# Side-chain changes in a minibinder for iron superoxide dismutase

The target is superoxide dismutase [Fe] from *Cupriavidus metallidurans*.

Target sequence: MLYEMKPLGCEPAKLTGLSEKLIFSHYENNYGGAVKRLNAITATLAELDMATAPVFTLNGLKREELIATNSMILHEVYFDSLGDGGSLDGALKTAIERDFGSVERWQAEFTAMGKALGGGSGWVLLTYSPRDGRLVNQWASDHAHTLAGGTPVLALDMYEHSYHMDYGAKAAAYVDAFMQNIHWQRAATRFAAAVRD

Starting binder sequence: MTELQRVLLMAADAGKIDEKHVDILADLGNEYALKNYGKTLSEDDIKHFVRMHLEYVFSQNKKFTAEELDKMFLTILKIFVKIYN

This is the structural model for those sequences.
Amino acid sequence: MLYEMKPLGCEPAKLTGLSEKLIFSHYENNYGGAVKRLNAITATLAELDMATAPVFTLNGLKREELIATNSMILHEVYFDSLGDGGSLDGALKTAIERDFGSVERWQAEFTAMGKALGGGSGWVLLTYSPRDGRLVNQWASDHAHTLAGGTPVLALDMYEHSYHMDYGAKAAAYVDAFMQNIHWQRAATRFAAAVRD
Amino acid sequence: MTELQRVLLMAADAGKIDEKHVDILADLGNEYALKNYGKTLSEDDIKHFVRMHLEYVFSQNKKFTAEELDKMFLTILKIFVKIYN
Repeated sequence: MLYEMKPLGCEPAKLTGLSEKLIFSHYENNYGGAVKRLNAITATLAELDMATAPVFTLNGLKREELIATNSMILHEVYFDSLGDGGSLDGALKTAIERDFGSVERWQAEFTAMGKALGGGSGWVLLTYSPRDGRLVNQWASDHAHTLAGGTPVLALDMYEHSYHMDYGAKAAAYVDAFMQNIHWQRAATRFAAAVRD
Repeated sequence: MTELQRVLLMAADAGKIDEKHVDILADLGNEYALKNYGKTLSEDDIKHFVRMHLEYVFSQNKKFTAEELDKMFLTILKIFVKIYN
């Protein structure tokens, strides 16, 4: 399968505290790099004879396939999470209130998780778990660590490439900027789709 | 025994990631890649490769010869150079 970059989900010029230069670099280099790498891995795997391929070669390629696949998907969710998309309301708000006790409690937890990852790497995801019929804030320490069966509704990228150009080591300020730029309409659309599946 | 073989043996015998081994293997891996393929991986990408490879070695619960470690390392390095433009 040949993967293609999804068009950038946000309008970089309209974001506050996240520069156009940062967003375009992130999109072209990190997201674009993951898509390109996934296509190269896929092509390499297609050339292998599974009966004879060395075990260490297959192990390495399949681990990298997972990492690149999740990087592609999570960056797409991240860029879709940004923008001027209205207020939190409707079914998503109700679910957040049900599952976290209040929007304020959800926000405090999500923000704190992002700030706790500062200086490290990983993601903070608002994820729908169909097994439990609930939303959960998920801490993913890298692209290989995701909630089995969960669908991300929001994604906060805490890899340094997401904020270093604008914030350097000040990851907490980046998290505050992310929280001010959430595109709630797209998050609600992702939630509605996840609940139907 | 080559320097790569010696360091790979020491890293395999350690049984866990030691960042001194990662640093040396990253340098040796990029020296090999430059000489043989005309390009290198970024510092982050080559270290990612080394750590991922050593985790594979540890997971096998097997003593490899220096020649086996060398062959495995260089074979997968070639693939990494290809997929990590």

All structures and binding changes described here are computational predictions, not experimental observations.

## 1. Thr75→Val and Ile83→Gln

With the starting design as the incumbent, changing the binder by Thr75→Val and Ile83→Gln sharply lowers predicted affinity. Both positions lie on helix 4, where Thr75 rests against target Phe56 and Ile83 fits among target Arg37, Ala40, Ile41 and Glu64. The mutant cannot be placed reliably on the target. A polar amide may be a poor substitute for the enclosed isoleucine, although the valine could also be responsible. Neither change is kept.

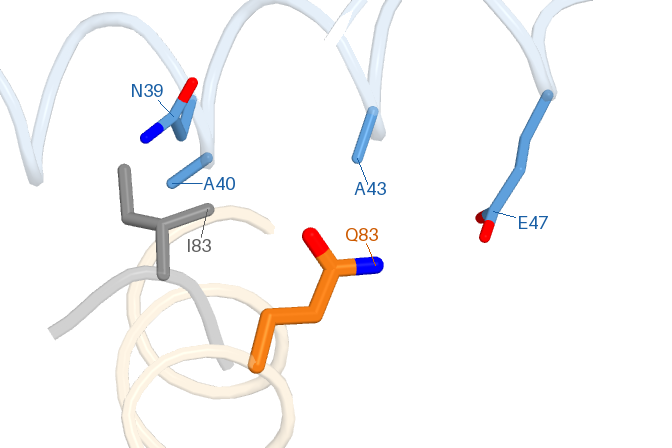
Ile83→Gln, with the old binder laid onto the new pose, showing the old side chain in gray, the new in orange and target Asn39, Ala40, Ala43 and Glu47 in blue. The close-ups each come from a single predicted structure, whose polar contacts are dashed; the text goes by what most predictions agree on, which may be fewer bonds.

## 2. Met52→Ser and Thr75→Ile

The expectation is that Met52→Ser with Thr75→Ile greatly weakens binding. In the incumbent, Met52 reaches from helix 3 to target Gly60 and Arg63; the mutant again has no dependable bound arrangement. Serine may be too short to fill that space. However, both mutants so far also make binder position 75 nonpolar, which offers a competing explanation. The starting design stays.

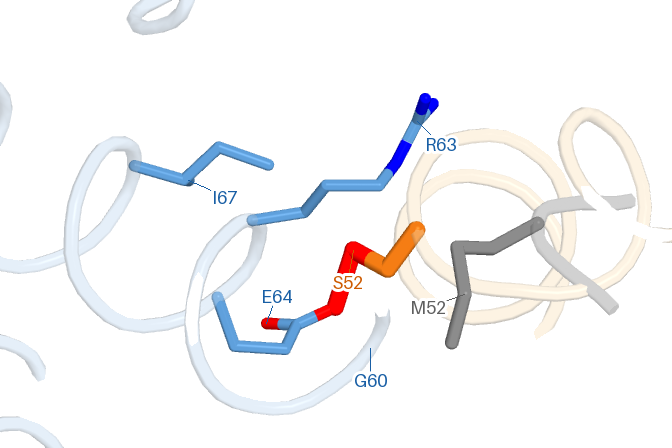
Met52→Ser beside target Gly60, Arg63, Glu64 and Ile67.

## 3. Met52→Gln and Thr75→Asp

In silico, the affinity of the mutant bearing Met52→Gln and Thr75→Asp is on par with the incumbent's. Binder Gln52 replaces methionine's packing with a hydrogen bond to target Arg63, while Asp75 still lies against target Phe56. The salt bridges from binder Glu55 to target Arg63 and from binder Lys82 to target Glu47 disappear. The new hydrogen bond may offset some of these losses, but the pair is not adopted.

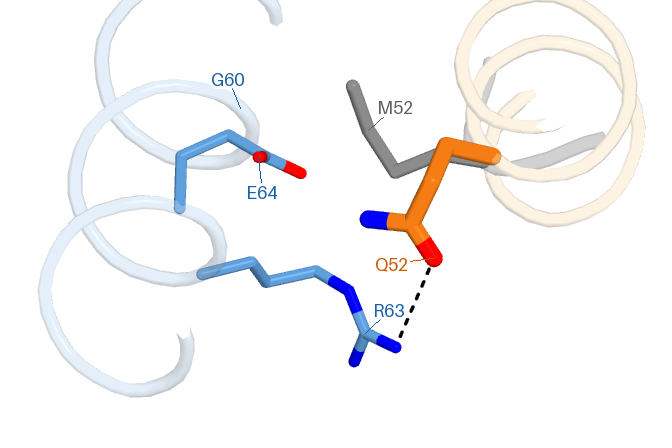
Met52→Gln beside target Gly60, Arg63 and Glu64.

## 4. Glu55→Gln

Introducing Glu55→Gln into the binder slightly lowers its predicted affinity. The glutamate on helix 3 forms a salt bridge with target Arg63, whereas glutamine, similar in size but uncharged, only grazes it. Binder Met52 also loses its contact with that arginine. The charge pairing therefore seems to make a modest contribution, and the glutamate stays.

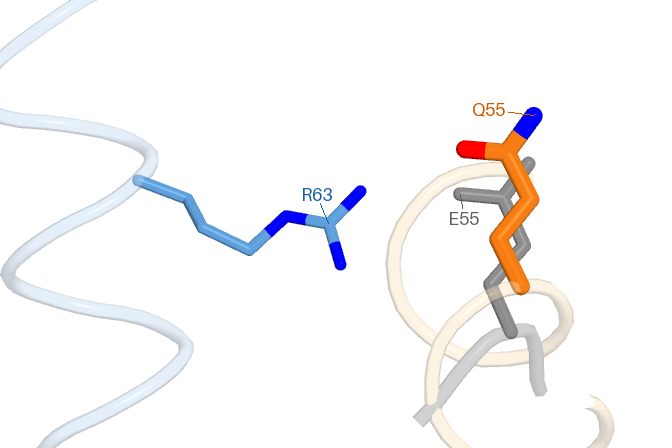
Glu55→Gln beside target Arg63.

## 5. Ile76→Leu and Asn85→Lys

The modelled effect of Ile76→Leu with Asn85→Lys is to leave affinity about unchanged. On helix 4, Ile76 sits against target Thr57, while its isomer leucine merely brushes target Phe56, Thr57 and Gly60. At the binder's C terminus, Asn85 touches target Lys36, but lysine finds no lasting partner, perhaps because like charges repel. Binder Met52 gains contact with target Glu64. These small shifts may cancel, and the incumbent stands.

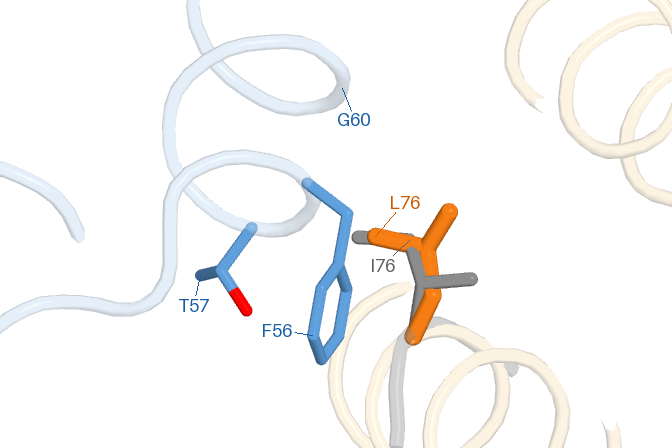
Ile76→Leu beside target Phe56, Thr57 and Gly60.

## 6. Phe64→Tyr and Leu74→Val

Relative to the incumbent, the binder changes Phe64→Tyr and Leu74→Val slightly raise predicted affinity. Position 64 lies in a loop and position 74 on helix 4, and neither engages the target consistently before or after. The contacts do not explain the gain, nor can it be assigned to either change. Both are carried forward in the new incumbent.

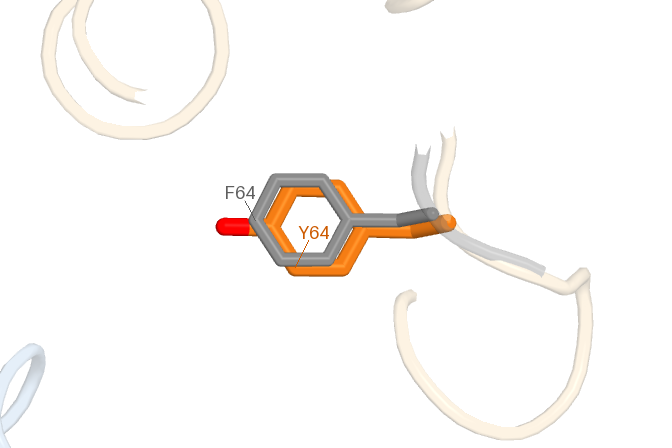
Phe64→Tyr in the binder, with no target residue near enough to draw.

## 7. Ile76→Met

Ile76→Met is expected to strengthen binding. In the current incumbent, Ile76 only skims target Phe56 and Thr57, whereas methionine settles against target Phe56 and Gly60. Glycine has no side chain and leaves room on the surface of the target helix. A long, flexible methionine plausibly reaches that space better than branched isoleucine or leucine, while also meeting the aromatic ring. Met76 joins the incumbent.

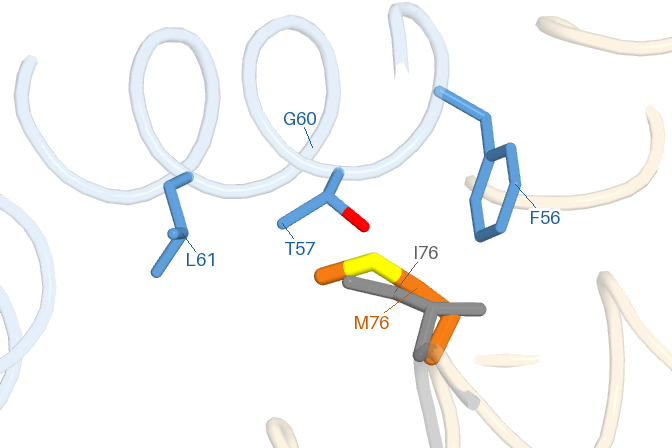
Ile76→Met beside target Phe56, Thr57, Gly60 and Leu61.

## 8. Met10→Glu and Ile24→Ala

With Met10→Glu and Ile24→Ala, computed affinity is about level with the incumbent's. These changes add a charge to helix 1 and remove bulk from helix 2, at positions with no persistent target contact in either design. Elsewhere, binder Ile83 gains contact with target Arg37, while binder Asn85 parts from target Lys36. The substitutions appear tolerated, but are not retained.

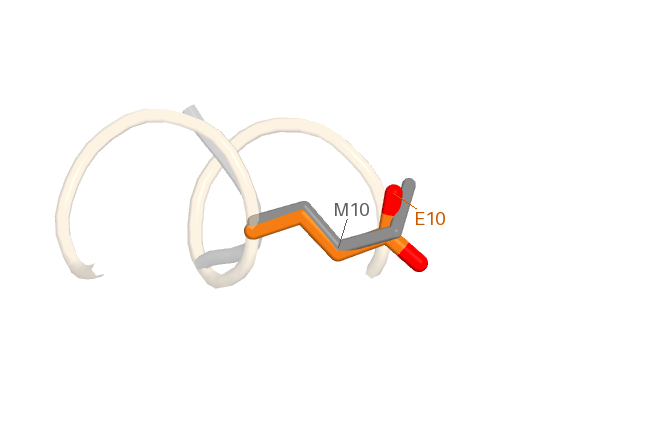
Met10→Glu, with no target residue within drawing range.

## 9. Asp70→Glu

Introducing Asp70→Glu leaves the binder's predicted affinity much as it was. The helix 4 side chain keeps its charge and grows by a methylene group, still without engaging the target. Target Thr57 exchanges binder Ile79 for binder Met76 as a partner, and binder Ile83 picks up target Arg37. This looks like a redistribution of packing with little net value, and the aspartate stays.

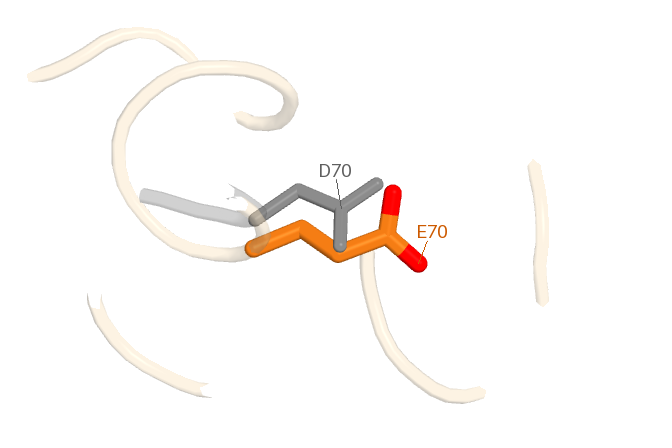
Asp70→Glu, with no target residue close enough to show.

## 10. Leu54→Ile and Thr75→Glu

For Leu54→Ile with Thr75→Glu, the prediction is this: affinity stays about the same. Neither residue at position 54 on helix 3 holds a target contact, and Glu75 lies against target Phe56 as threonine does. Binder Ile83 gains target Arg37, but binder Met52 and Glu55 lose their packing and salt bridge with target Arg63, and binder Met76 loses target Phe56. The changes could each be neutral or could offset one another. The incumbent is retained.

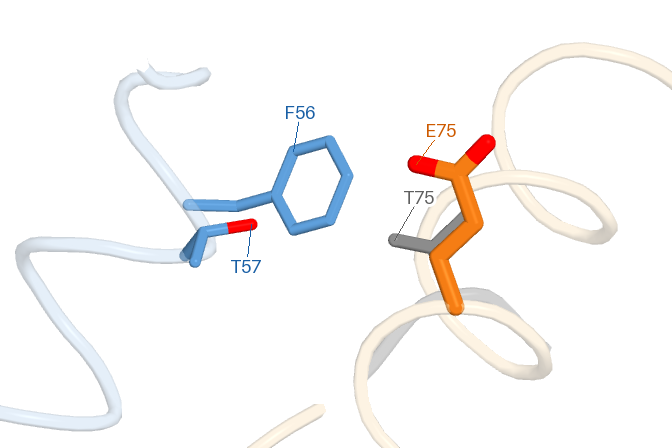
Thr75→Glu beside target Phe56 and Thr57.

## 11. Phe80→Lys

Against the incumbent, Phe80→Lys lowers predicted affinity by a wide margin. The phenylalanine on helix 4 presses against target Glu64, and with lysine no trustworthy pose emerges. A positive charge might seem a natural partner for glutamate, but this one already accepts hydrogen bonds from binder His48 and Tyr84. The broad, rigid ring probably supplies packing around those bonds that a flexible, charged chain cannot. The binder keeps Phe80.

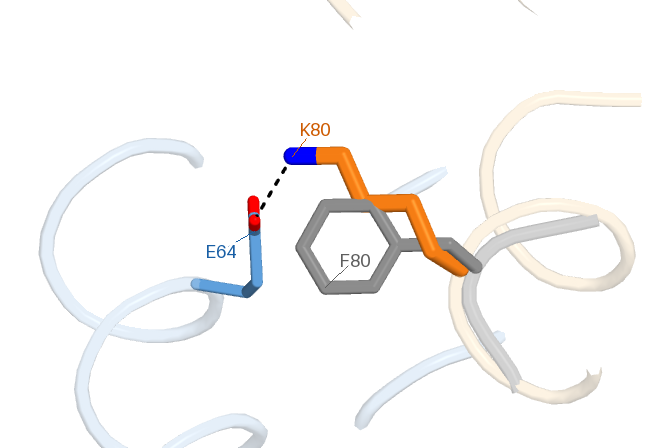
Phe80→Lys beside target Glu64.

## 12. His48→Ile and Asn85→Asp

The prediction is that His48→Ile with Asn85→Asp severely weakens binding. On helix 3, isoleucine cannot reproduce histidine's hydrogen bond to target Glu64 and finds no stable contact instead. Binder Tyr84 also stops packing against that glutamate, binder Met52 loses target Arg63, and target Thr57 passes from binder Ile79 to Met76.

At the binder's terminus, Asp85 maintains contact with target Lys36 and adds a salt bridge to it. Disruption around target Glu64 is thus the likelier cause of the decline, although the changes are not tested separately. Both are discarded.

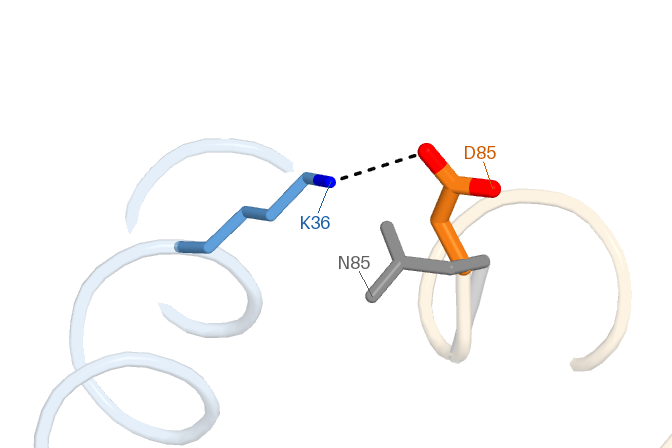
Asn85→Asp beside target Lys36.

## 13. Arg6→Lys and Ala12→Ser

In silico, the mutant with Arg6→Lys and Ala12→Ser roughly matches the incumbent in affinity. One change preserves a positive charge and the other adds a small hydroxyl group. Both sit on helix 1 and make no sustained target contact before or after, which probably accounts for their lack of effect. Neither is carried forward.

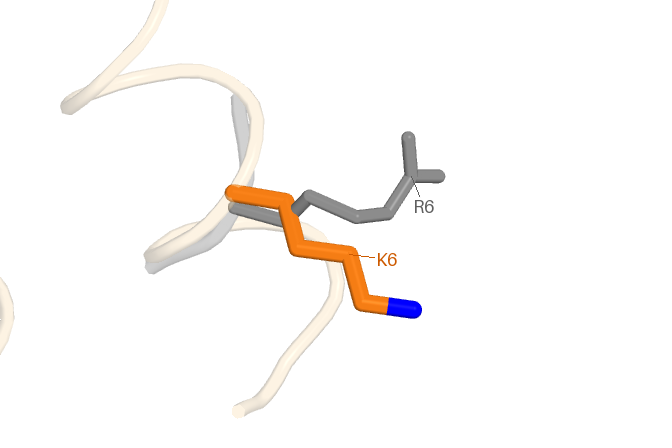
Arg6→Lys, with the target too distant to draw.

## 14. Lys82→Tyr

Placing Lys82→Tyr in the binder approximately preserves its computed affinity. The salt bridge from helix 4 to target Glu47 gives way to packing of the tyrosine against target Ala40. Binder Ile83 gains target Arg37, and binder Met76 again takes over target Thr57 from binder Ile79. The salt bridge appears replaceable, at least when another contact takes its place, but the incumbent keeps its lysine.

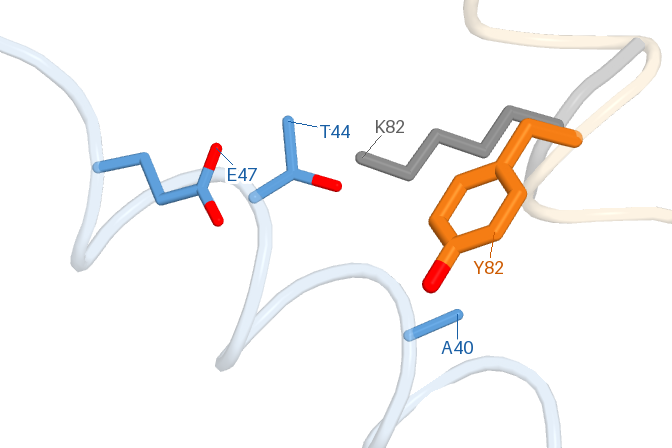
Lys82→Tyr beside target Ala40, Thr44 and Glu47.

## 15. Thr65→Ser and Thr75→Glu

The modelled effect of Thr65→Ser with Thr75→Glu is a rise in affinity. Binder position 65, in a loop, has no regular target partner with either residue, and Glu75 continues threonine's contact with target Phe56. Binder Asn85 trades its packing against target Lys36 for a backbone hydrogen bond.

Glu75 brings no gain alongside Leu54→Ile in mutant 10, but the contacts lost there survive here. The benefit could therefore come from the serine, from a glutamate effect previously masked, or from the combination. Both changes enter the incumbent.

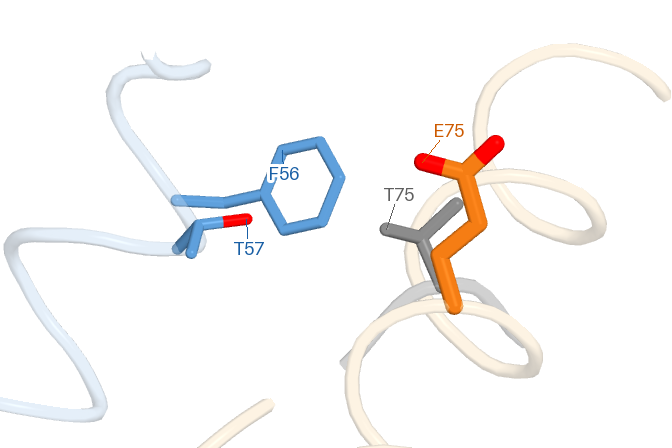
Thr75→Glu near target Phe56 and Thr57.

## 16. Phe73→Tyr and Met76→Ile

With the incumbent as the baseline, Phe73→Tyr and Met76→Ile greatly lower predicted affinity. Position 73 on helix 4 stays out of the interface. At position 76, methionine's packing against target Phe56 and Gly60 dwindles to glancing contacts with those residues and target Thr57. Binder His48 gains packing against target Glu64 as binder Met52 loses it, and binder Tyr56 parts from target Val55.

The result agrees with the preference for methionine in mutant 7, although the added hydroxyl at position 73 may also disturb the binder's own packing. The pair is rejected.

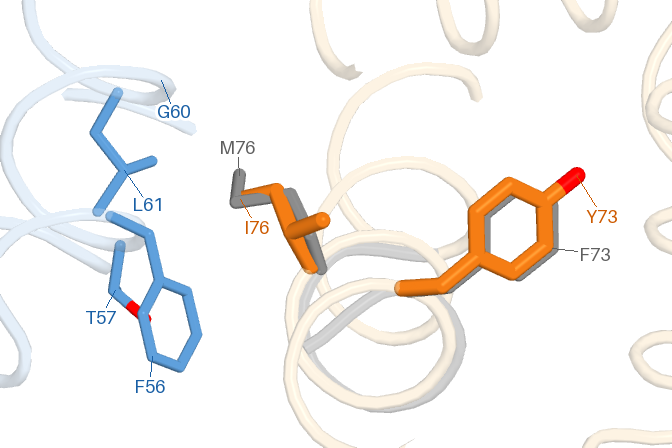
Met76→Ile and Phe73→Tyr, with target Phe56, Thr57, Gly60 and Leu61.

## 17. Asp70→Glu

Asp70→Glu, now made in the updated incumbent, is expected to leave binding essentially unchanged. As in mutant 9, neither acid holds on to the target. Binder Asn85 reverts from a backbone hydrogen bond to packing against target Lys36, and binder Met52 loses target Glu64, suggesting that neither lost contact is decisive. The incumbent stands.

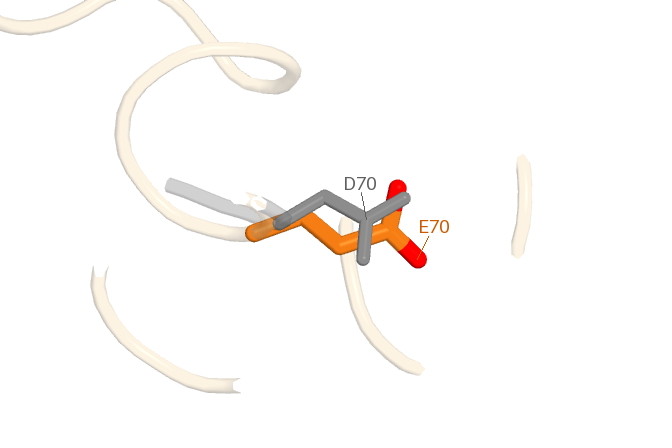
Asp70→Glu, with no target residue near enough to appear.

## The resulting design

The best design overall is mutant 15, which carries Phe64→Tyr, Thr65→Ser, Leu74→Val, Thr75→Glu and Ile76→Met. It is predicted to bind far better than the starting design, and its interface is modelled with moderate confidence.

Final binder sequence: MTELQRVLLMAADAGKIDEKHVDILADLGNEYALKNYGKTLSEDDIKHFVRMHLEYVFSQNKKYSAEELDKMFVEMLKIFVKIYN

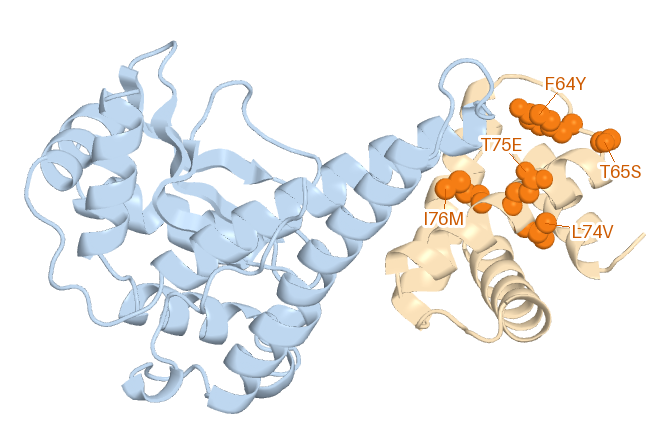
The whole final complex, with the target in pale blue, the binder in pale orange and side chains that differ from the start as orange spheres.

## What the target asks of a binder

The predictions favor an interface carried by binder helices 3 and 4. Around target Phe56, they favor aromatic and nonpolar packing from binder Tyr56, Met72 and Met76, with Ile79 covering target Thr57 and Leu61. Methionine at position 76 is the only improvement isolated by a single change, and it seems to fit better than branched alternatives. Binder position 75 accommodates threonine or an acid, whereas valine and isoleucine appear only in paired changes that fare much worse.

Around target Glu64, the favored arrangement combines hydrogen bonds from binder His48 and Tyr84 with hydrophobic bulk from Phe80 and Ile83. Target Arg63 is best matched by a long side chain at binder position 52, methionine or possibly glutamine, and more modestly by a negative charge at position 55. Binder positions 82 and 85 appear more permissive.

The predictions argue against lysine at binder position 80 and, less certainly because the changes are paired, against isoleucine at 48, serine at 52 and glutamine at 83. They favor preserving the close packing and hydrogen bonds at the center of the site over adding a salt bridge at its edge.